# An antibody Fv against archaeal Rpo5

The target is Rpo5, a subunit of the DNA-directed RNA polymerase of Archaea. Its binding site here spans a set of strands, a loop joining two of them, and a neighbouring helix.

Target sequence: MPRKFDVLEHELVPKHVLLSKEEANRLLKAMGLKKSELPWIYSTDPVARALKAKPGDVIMIIRQSPTAGESVAFRLVMRG

Starting antibody Fv: VH: QVQLQESGPGLVKPSETLSLTCTVSGFSISRYDLHWVRQAPGKGLEWLGVIRTNGATYYNTPFTSRLTISVDTSKNQFSLKLSSVTAADTAVYYCARLDNYYLYHWGQGTLVTVSS VL: EIVLTQSPDFQSVTPKEKVTITCRASQSVNINLHWYQQKPDQSPKLLIKHAALSASGIPSRFSGSGSGTDFTLTINSLEAEDAATYYCQQSRSGPWTFGQGTKLEIK

Predicted structure:
């Protein structure tokens, strides 16, 4: 079992944001996507555990590009 | 109680260098990307550039040769220098902190007039 | 460079009406589109982040929608205090850009 240290603050890890149910619904609606269409992450993944994410939650992942731009990706939390 | 405040001369002569400082409190500037945005009187918002936590800078295209953004972590300040100014650089200048990839905390703005 | 074009530039509105402001990007910004409110002589205030998420403390009458190139800010029941200029801003690609602004006035 990985120790609780703040994996979310490691410099090589992109920003992960645990979305509320309402936030996830709004963003999926905005993108025209269903939860079933998202790539997944297991609830046992160290990042999912650090966020205290539960199966059915959606995690937003934000990466900064070298050119000041930002990209956003989403993951559905699945039971591991 | 995150606060940002711009300071510097309100009047700059053409061809000289505009220099502003943003003094911050309630956070360490080393932990956040820091932006400058300006607004000419009666006009819209114009993004100038950013200095990231790793020290990398990125400037809006028209400013790449004239703009420098830098930090002084010992004073908890970051600064803007814009060289070779003209009347077109007259604007309110804002400093802002990036929160989760959006500009949530802004300074009050300071007007800089470029005039002889 | 990604150009953001807002519509309308100006609108005179009556309290309690529904107001819709659009922002069109010259190329896809995915959901990296944010909305700001600016009242006279004030700094911009974040309203909506990532196309559809309310910023902290923002009244529920403000909502955002869209992805890709077409975005909408909606004020569901306008209040007199909502008279302001509204800007969209994209963070998908550097340089970051703002729309030209939409000024709302109260009739």

Residues are numbered sequentially along each chain. All structures, and all judgements of whether a change helps binding, come from computation rather than measurement. Each mutant is made from and compared with the parent, meaning the best design so far.

## The strands and their connecting loop

What effect do heavy-chain Y101Q and Y102A, with light-chain R92K, have on binding?

Result: Neutral, with predicted binding about the same. In CDR-H3, Y101 lies against target K15, I62, Q64 and E70, while glutamine keeps only I62. Position 102 has no lasting contact in either form. In CDR-L3, lysine preserves the hydrogen bond to target E70, which runs between backbones and needs no particular side chain. The parent stays.

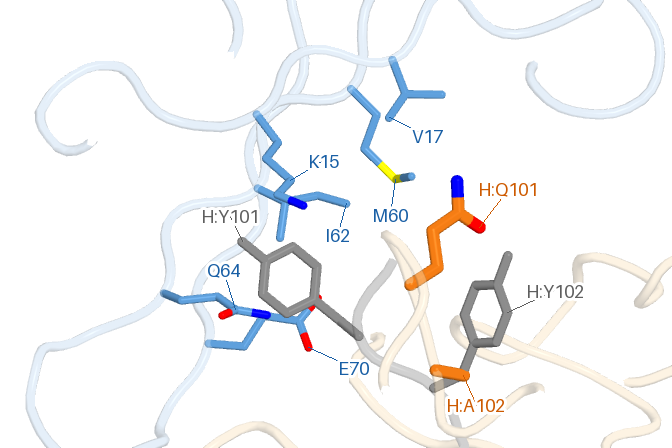
Heavy-chain Y101Q and Y102A, with old side chains in gray, new ones in orange, and target residues including K15, I62, Q64 and E70 in blue. Only one of the repeated predictions is pictured each time, with dashes for its possible hydrogen bonds; some don't hold up in repeat predictions, and the text doesn't count them.

How does light-chain G94Y affect the bound state?

Result: The modelled bound state is destabilised. This CDR-L3 glycine grazes target T67, A68 and G69. Tyrosine rests on G69, but the antibody shifts, losing hydrogen bonds from heavy-chain D33 to target Q64 and from light-chain W96 to the target A68 backbone. There is probably too little room for a ring, and glycine stays.

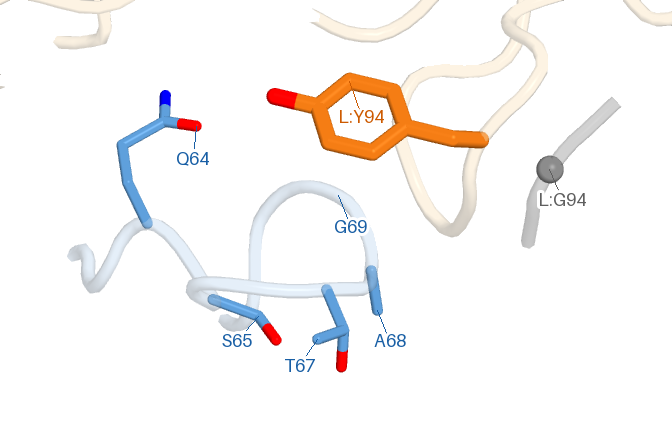
Light-chain G94Y beside target T67, A68 and G69.

What happens to affinity with heavy-chain R52H and light-chain H50F?

Result: Predicted affinity increases. In CDR-H2, arginine lies against target Q64 and hydrogen-bonds to the S65 backbone, whereas histidine rests on P66 and bonds to its backbone. In CDR-L2, phenylalanine turns a glancing contact into packing against target M60, I62 and V72, a hydrophobic patch suited to a nonpolar ring. Both changes carry forward, though their contributions cannot be separated.

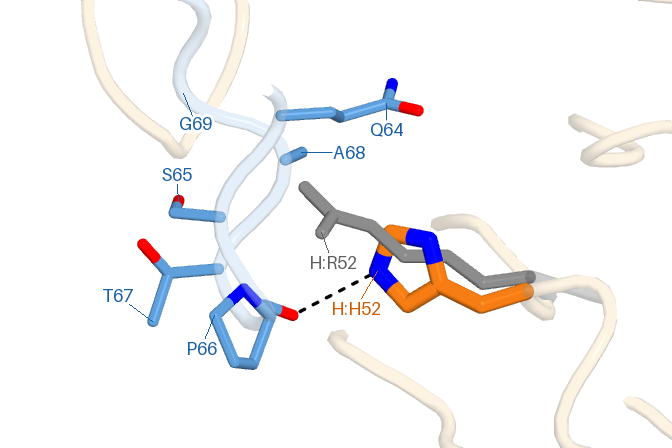
Heavy-chain R52H beside target Q64, S65 and P66.

Does heavy-chain Y102V favour or disfavour binding?

Result: It is predicted to do neither. Neither side chain holds a contact with the target from this CDR-H3 position, so there seems little to gain or lose. The parent keeps tyrosine.

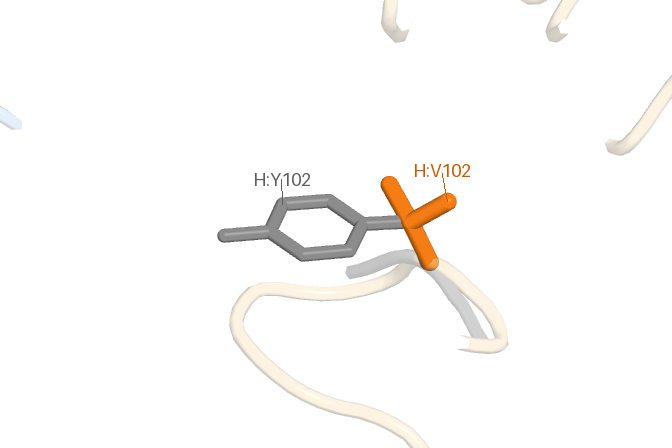
Heavy-chain Y102V, with no target residue near enough to draw.

What is the likely effect of heavy-chain H52L?

Result: A large loss in binding is predicted. Histidine both packs and hydrogen-bonds at target P66, while leucine, whose side chain cannot hydrogen-bond, only brushes Q64. Heavy-chain Y58 picks up contacts with target P66 and A68, but heavy-chain W47 and light-chain W96 lose their packing on A68. Histidine stays, its polar ring apparently fitting this loop better.

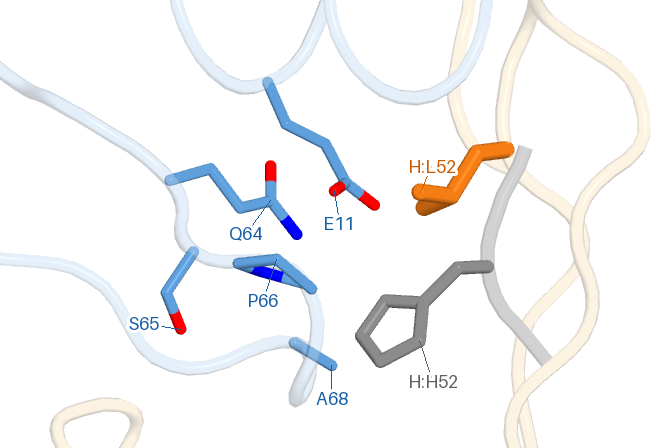
Heavy-chain H52L near target Q64, S65, P66 and A68.

Is binding diminished in the mutant combining heavy-chain H52Y and L98R with light-chain G94T?

Result: Yes, predicted binding is greatly diminished. Tyrosine keeps the packing on target P66 but loses the hydrogen bond. Two previously marginal positions gain hydrogen bonds: heavy-chain R98 in CDR-H3 to target Q64, and light-chain T94 to the target P66 backbone. Elsewhere, heavy-chain contacts with target K15, T67 and A68 are lost. The new bonds apparently fail to compensate, although no single change can be blamed. None is kept.

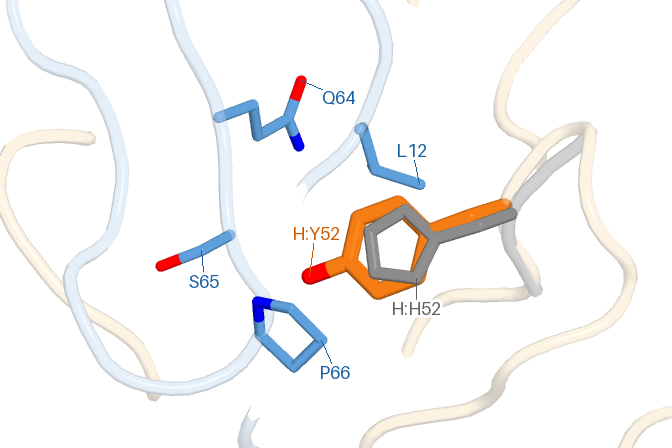
Heavy-chain H52Y near target L12, Q64, S65 and P66, with the old binder laid onto the new pose.

How would you characterise the effect of light-chain W96S?

Result: Favourable, as predicted binding improves. The CDR-L3 tryptophan packs against target A68 and bonds to its backbone, while serine makes no lasting contact. However, heavy-chain V50 now meets target A68, and heavy-chain H52 gains packing on target L12 and a bond to the S65 backbone. Heavy-chain Y101 leaves target K15. Removing bulk may let the target loop settle against CDR-H2. Serine carries forward.

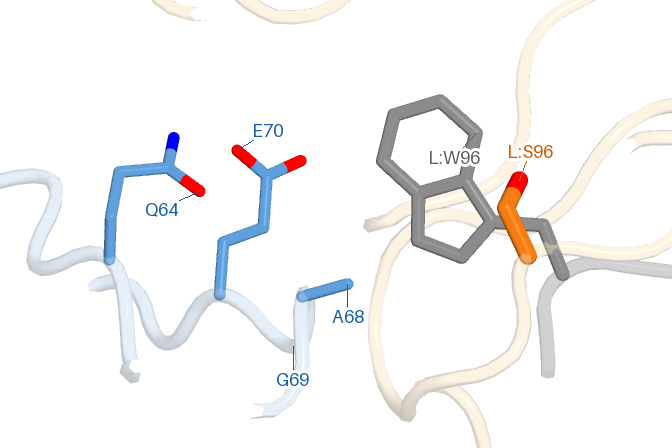
Light-chain W96S near target Q64, A68, G69 and E70.

In this parent, what is the impact of heavy-chain Y102V on the bound state?

Result: The modelled bound state is strongly destabilised. Y102 now rests on target V17, a contact valine does not keep. The recently gained contacts of heavy-chain V50 and H52 also vanish, while heavy-chain Y101 returns to target K15 and Q64. A previously neutral change thus seems to undo the new arrangement, and the parent stays.

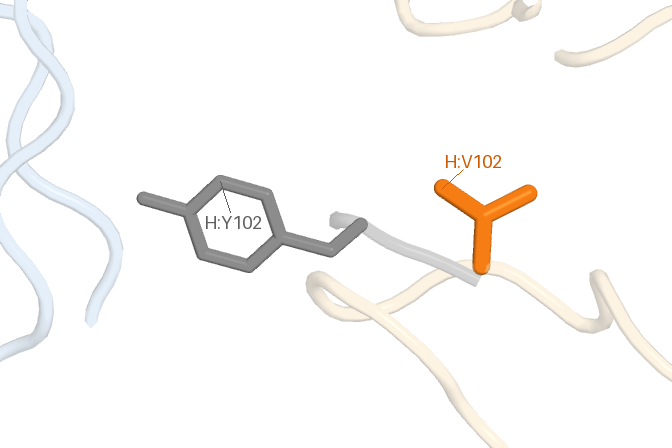
Heavy-chain Y102V, with the old binder laid onto the new pose and no target residue near enough to draw.

How does affinity respond to heavy-chain D33E, Y101G and Y102V together?

Result: Computed affinity increases. Glycine gives up Y101's packing on target V17, L19, M60 and I62 and its hydrogen bond to E23. Valine loses target V17 and only skims E70, and position 33 in CDR-H1 grazes target Q64 either way. In exchange, heavy-chain L98 meets target Q64 and heavy-chain N100 meets target V17. A slimmer CDR-H3 may sit differently, but the contacts alone do not explain the gain. All three changes carry forward, including the valine that was unfavourable alone.

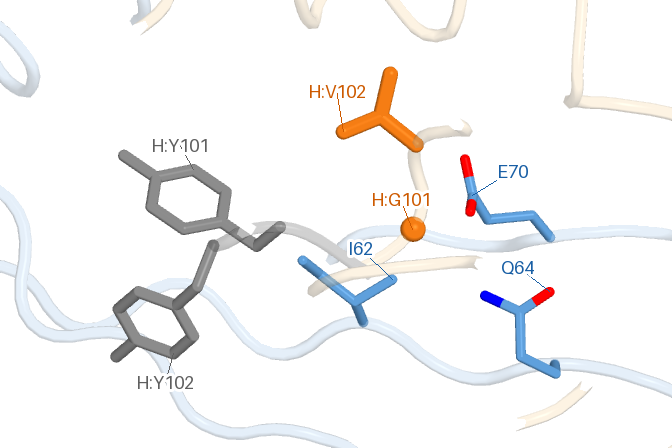
Heavy-chain Y101G and Y102V near target I62, Q64 and E70, with the old binder laid onto the new pose.

## The helix and the adjoining strands

Do heavy-chain L98H and G101H, with light-chain L53R, favour or disfavour binding?

Result: They strongly disfavour predicted binding. In the parent, heavy-chain L98 lies on target Q64, heavy-chain G101 skims the strands, and light-chain L53 in CDR-L2 lies against target E23 and L27. The mutant cannot be placed reliably on the target, so its contacts are unknown and the cause is unresolved. The parent stays.

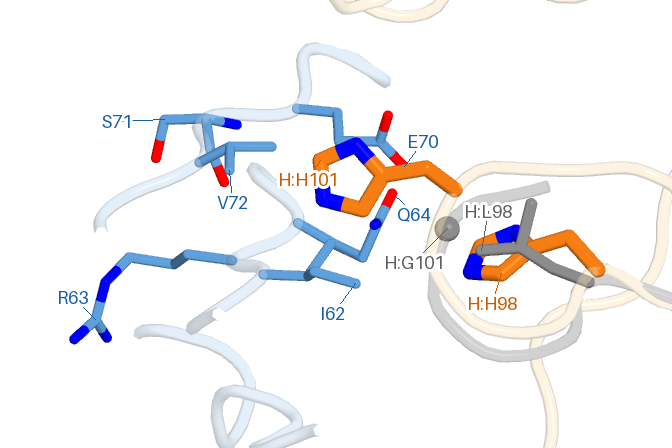
Heavy-chain G101H and L98H near target I62, Q64, E70 and V72, with the mutant laid onto the parent's pose.

What is light-chain L53Y likely to do?

Result: A large loss in binding is expected. Leucine fits against target E23 and L27 on the helix, whereas the tyrosine mutant has no trustworthy bound arrangement. A compact aliphatic side chain may suit this spot better than a longer, more polar one, though no new contacts are available to confirm that. Leucine stays.

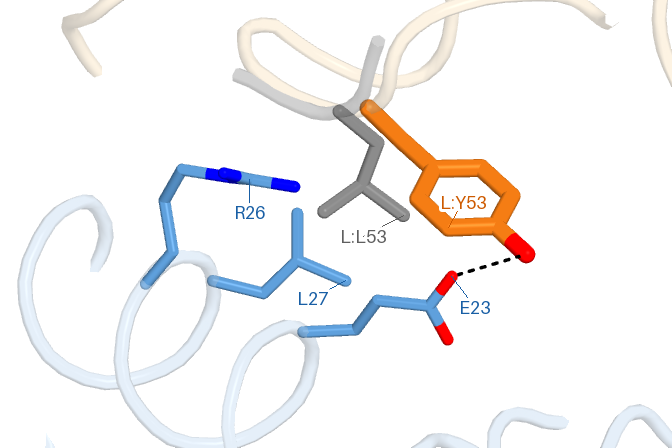
Light-chain L53Y beside target E23, R26 and L27.

## Around CDR-H2 and CDR-L2

Is binding diminished in the mutant with heavy-chain H52Q and V102N?

Result: Yes, computed binding is diminished. Glutamine keeps the hydrogen bond to the target S65 backbone, but loses histidine's bond to P66 and its packing on L12 and P66. Asparagine loses valine's faint touch on target E70. Heavy-chain R31 gains a salt bridge to target E9, apparently too little to compensate. The missing ring is a plausible cause, but it is not isolated here. Neither change is kept.

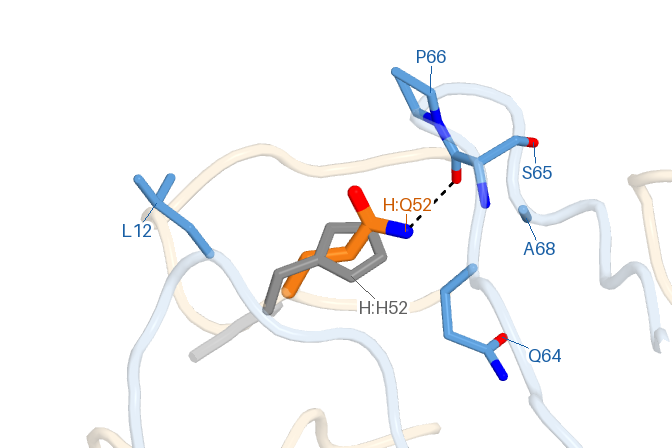
Heavy-chain H52Q near target L12, S65 and P66.

What effect do heavy-chain T53R and light-chain F50T have on binding?

Result: Unfavourable, as predicted binding suffers greatly. In CDR-H2, threonine grazes target L12 and arginine merely brushes the residues around it. In CDR-L2, phenylalanine covers target M60, I62, E70 and V72, while the small, polar threonine packs only against L27. Heavy-chain contacts with target L12 and Q64 also go, so either change could contribute. The parent stays.

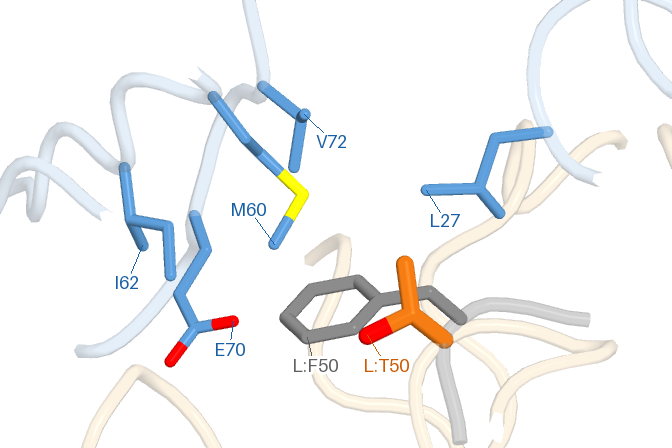
Light-chain F50T near target L27, M60, I62, E70 and V72.

What does light-chain F50L do to the bound state?

Result: The modelled bound state is strongly destabilised. Leucine retains target M60 but loses I62, E70 and V72. This isolated change suggests that hydrophobicity is not enough, and that the patch needs the breadth of a phenyl ring. Phenylalanine stays.

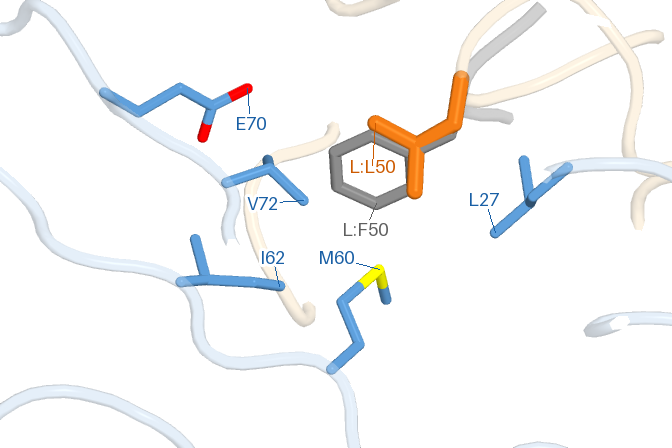
Light-chain F50L near target M60, I62, E70 and V72.

## The end of the helix

How does light-chain I31Y affect affinity?

Result: Predicted affinity decreases. This CDR-L1 isoleucine bridges target M31 on the helix and F74 on a strand. Tyrosine contacts target A30 and M31 instead, and light-chain framework residue S67 loses its hydrogen bond to the A30 backbone. The larger ring may crowd the end of the helix. Isoleucine stays.

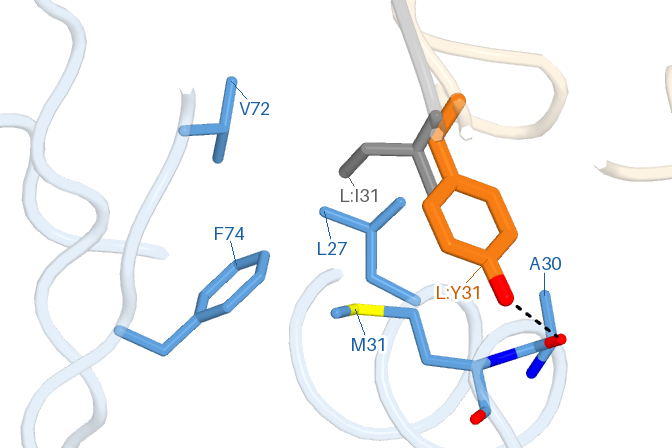
Light-chain I31Y beside target A30, M31 and F74.

## The whole interface

The best design in the series carries heavy-chain D33E, R52H, Y101G and Y102V with light-chain H50F and W96S. It is predicted to bind far better than the start, and its interface is modelled with confidence.

Final sequence: VH: QVQLQESGPGLVKPSETLSLTCTVSGFSISRYELHWVRQAPGKGLEWLGVIHTNGATYYNTPFTSRLTISVDTSKNQFSLKLSSVTAADTAVYYCARLDNGVLYHWGQGTLVTVSS VL: EIVLTQSPDFQSVTPKEKVTITCRASQSVNINLHWYQQKPDQSPKLLIKFAALSASGIPSRFSGSGSGTDFTLTINSLEAEDAATYYCQQSRSGPSTFGQGTKLEIK

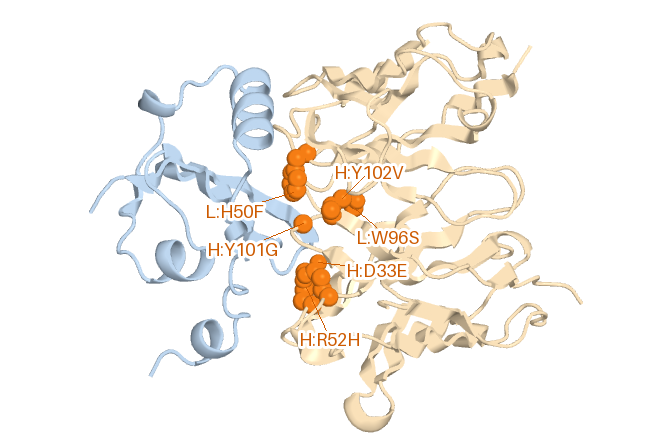
The final complex, with the target in pale blue, the binder in pale orange, and side chains that differ from the start as orange spheres.

On the target's strands and helix, the predictions favour nonpolar side chains of the right shape. Light-chain F50 supplies a broad ring over target M60, I62 and V72, while light-chain L53 and I31 supply branched aliphatic groups against the helix. Light-chain N32, S91 and R92 hold target E70 through hydrogen bonds, largely to its backbone.

At the target loop, they favour a compact ring that also hydrogen-bonds, as heavy-chain H52 does at target S65 and P66. The aromatic heavy-chain W47 and Y58 support it at target A68. Small residues are favoured at light-chain 94 and 96 and, in combination with other changes, at heavy-chain 101.

The predictions argue against shrinking light-chain F50, replacing heavy-chain H52, or placing tyrosine at light-chain 31, 53 or 94. They also caution against judging a side chain apart from its neighbours, since the verdict on heavy-chain Y102V depends on the changes that accompany it.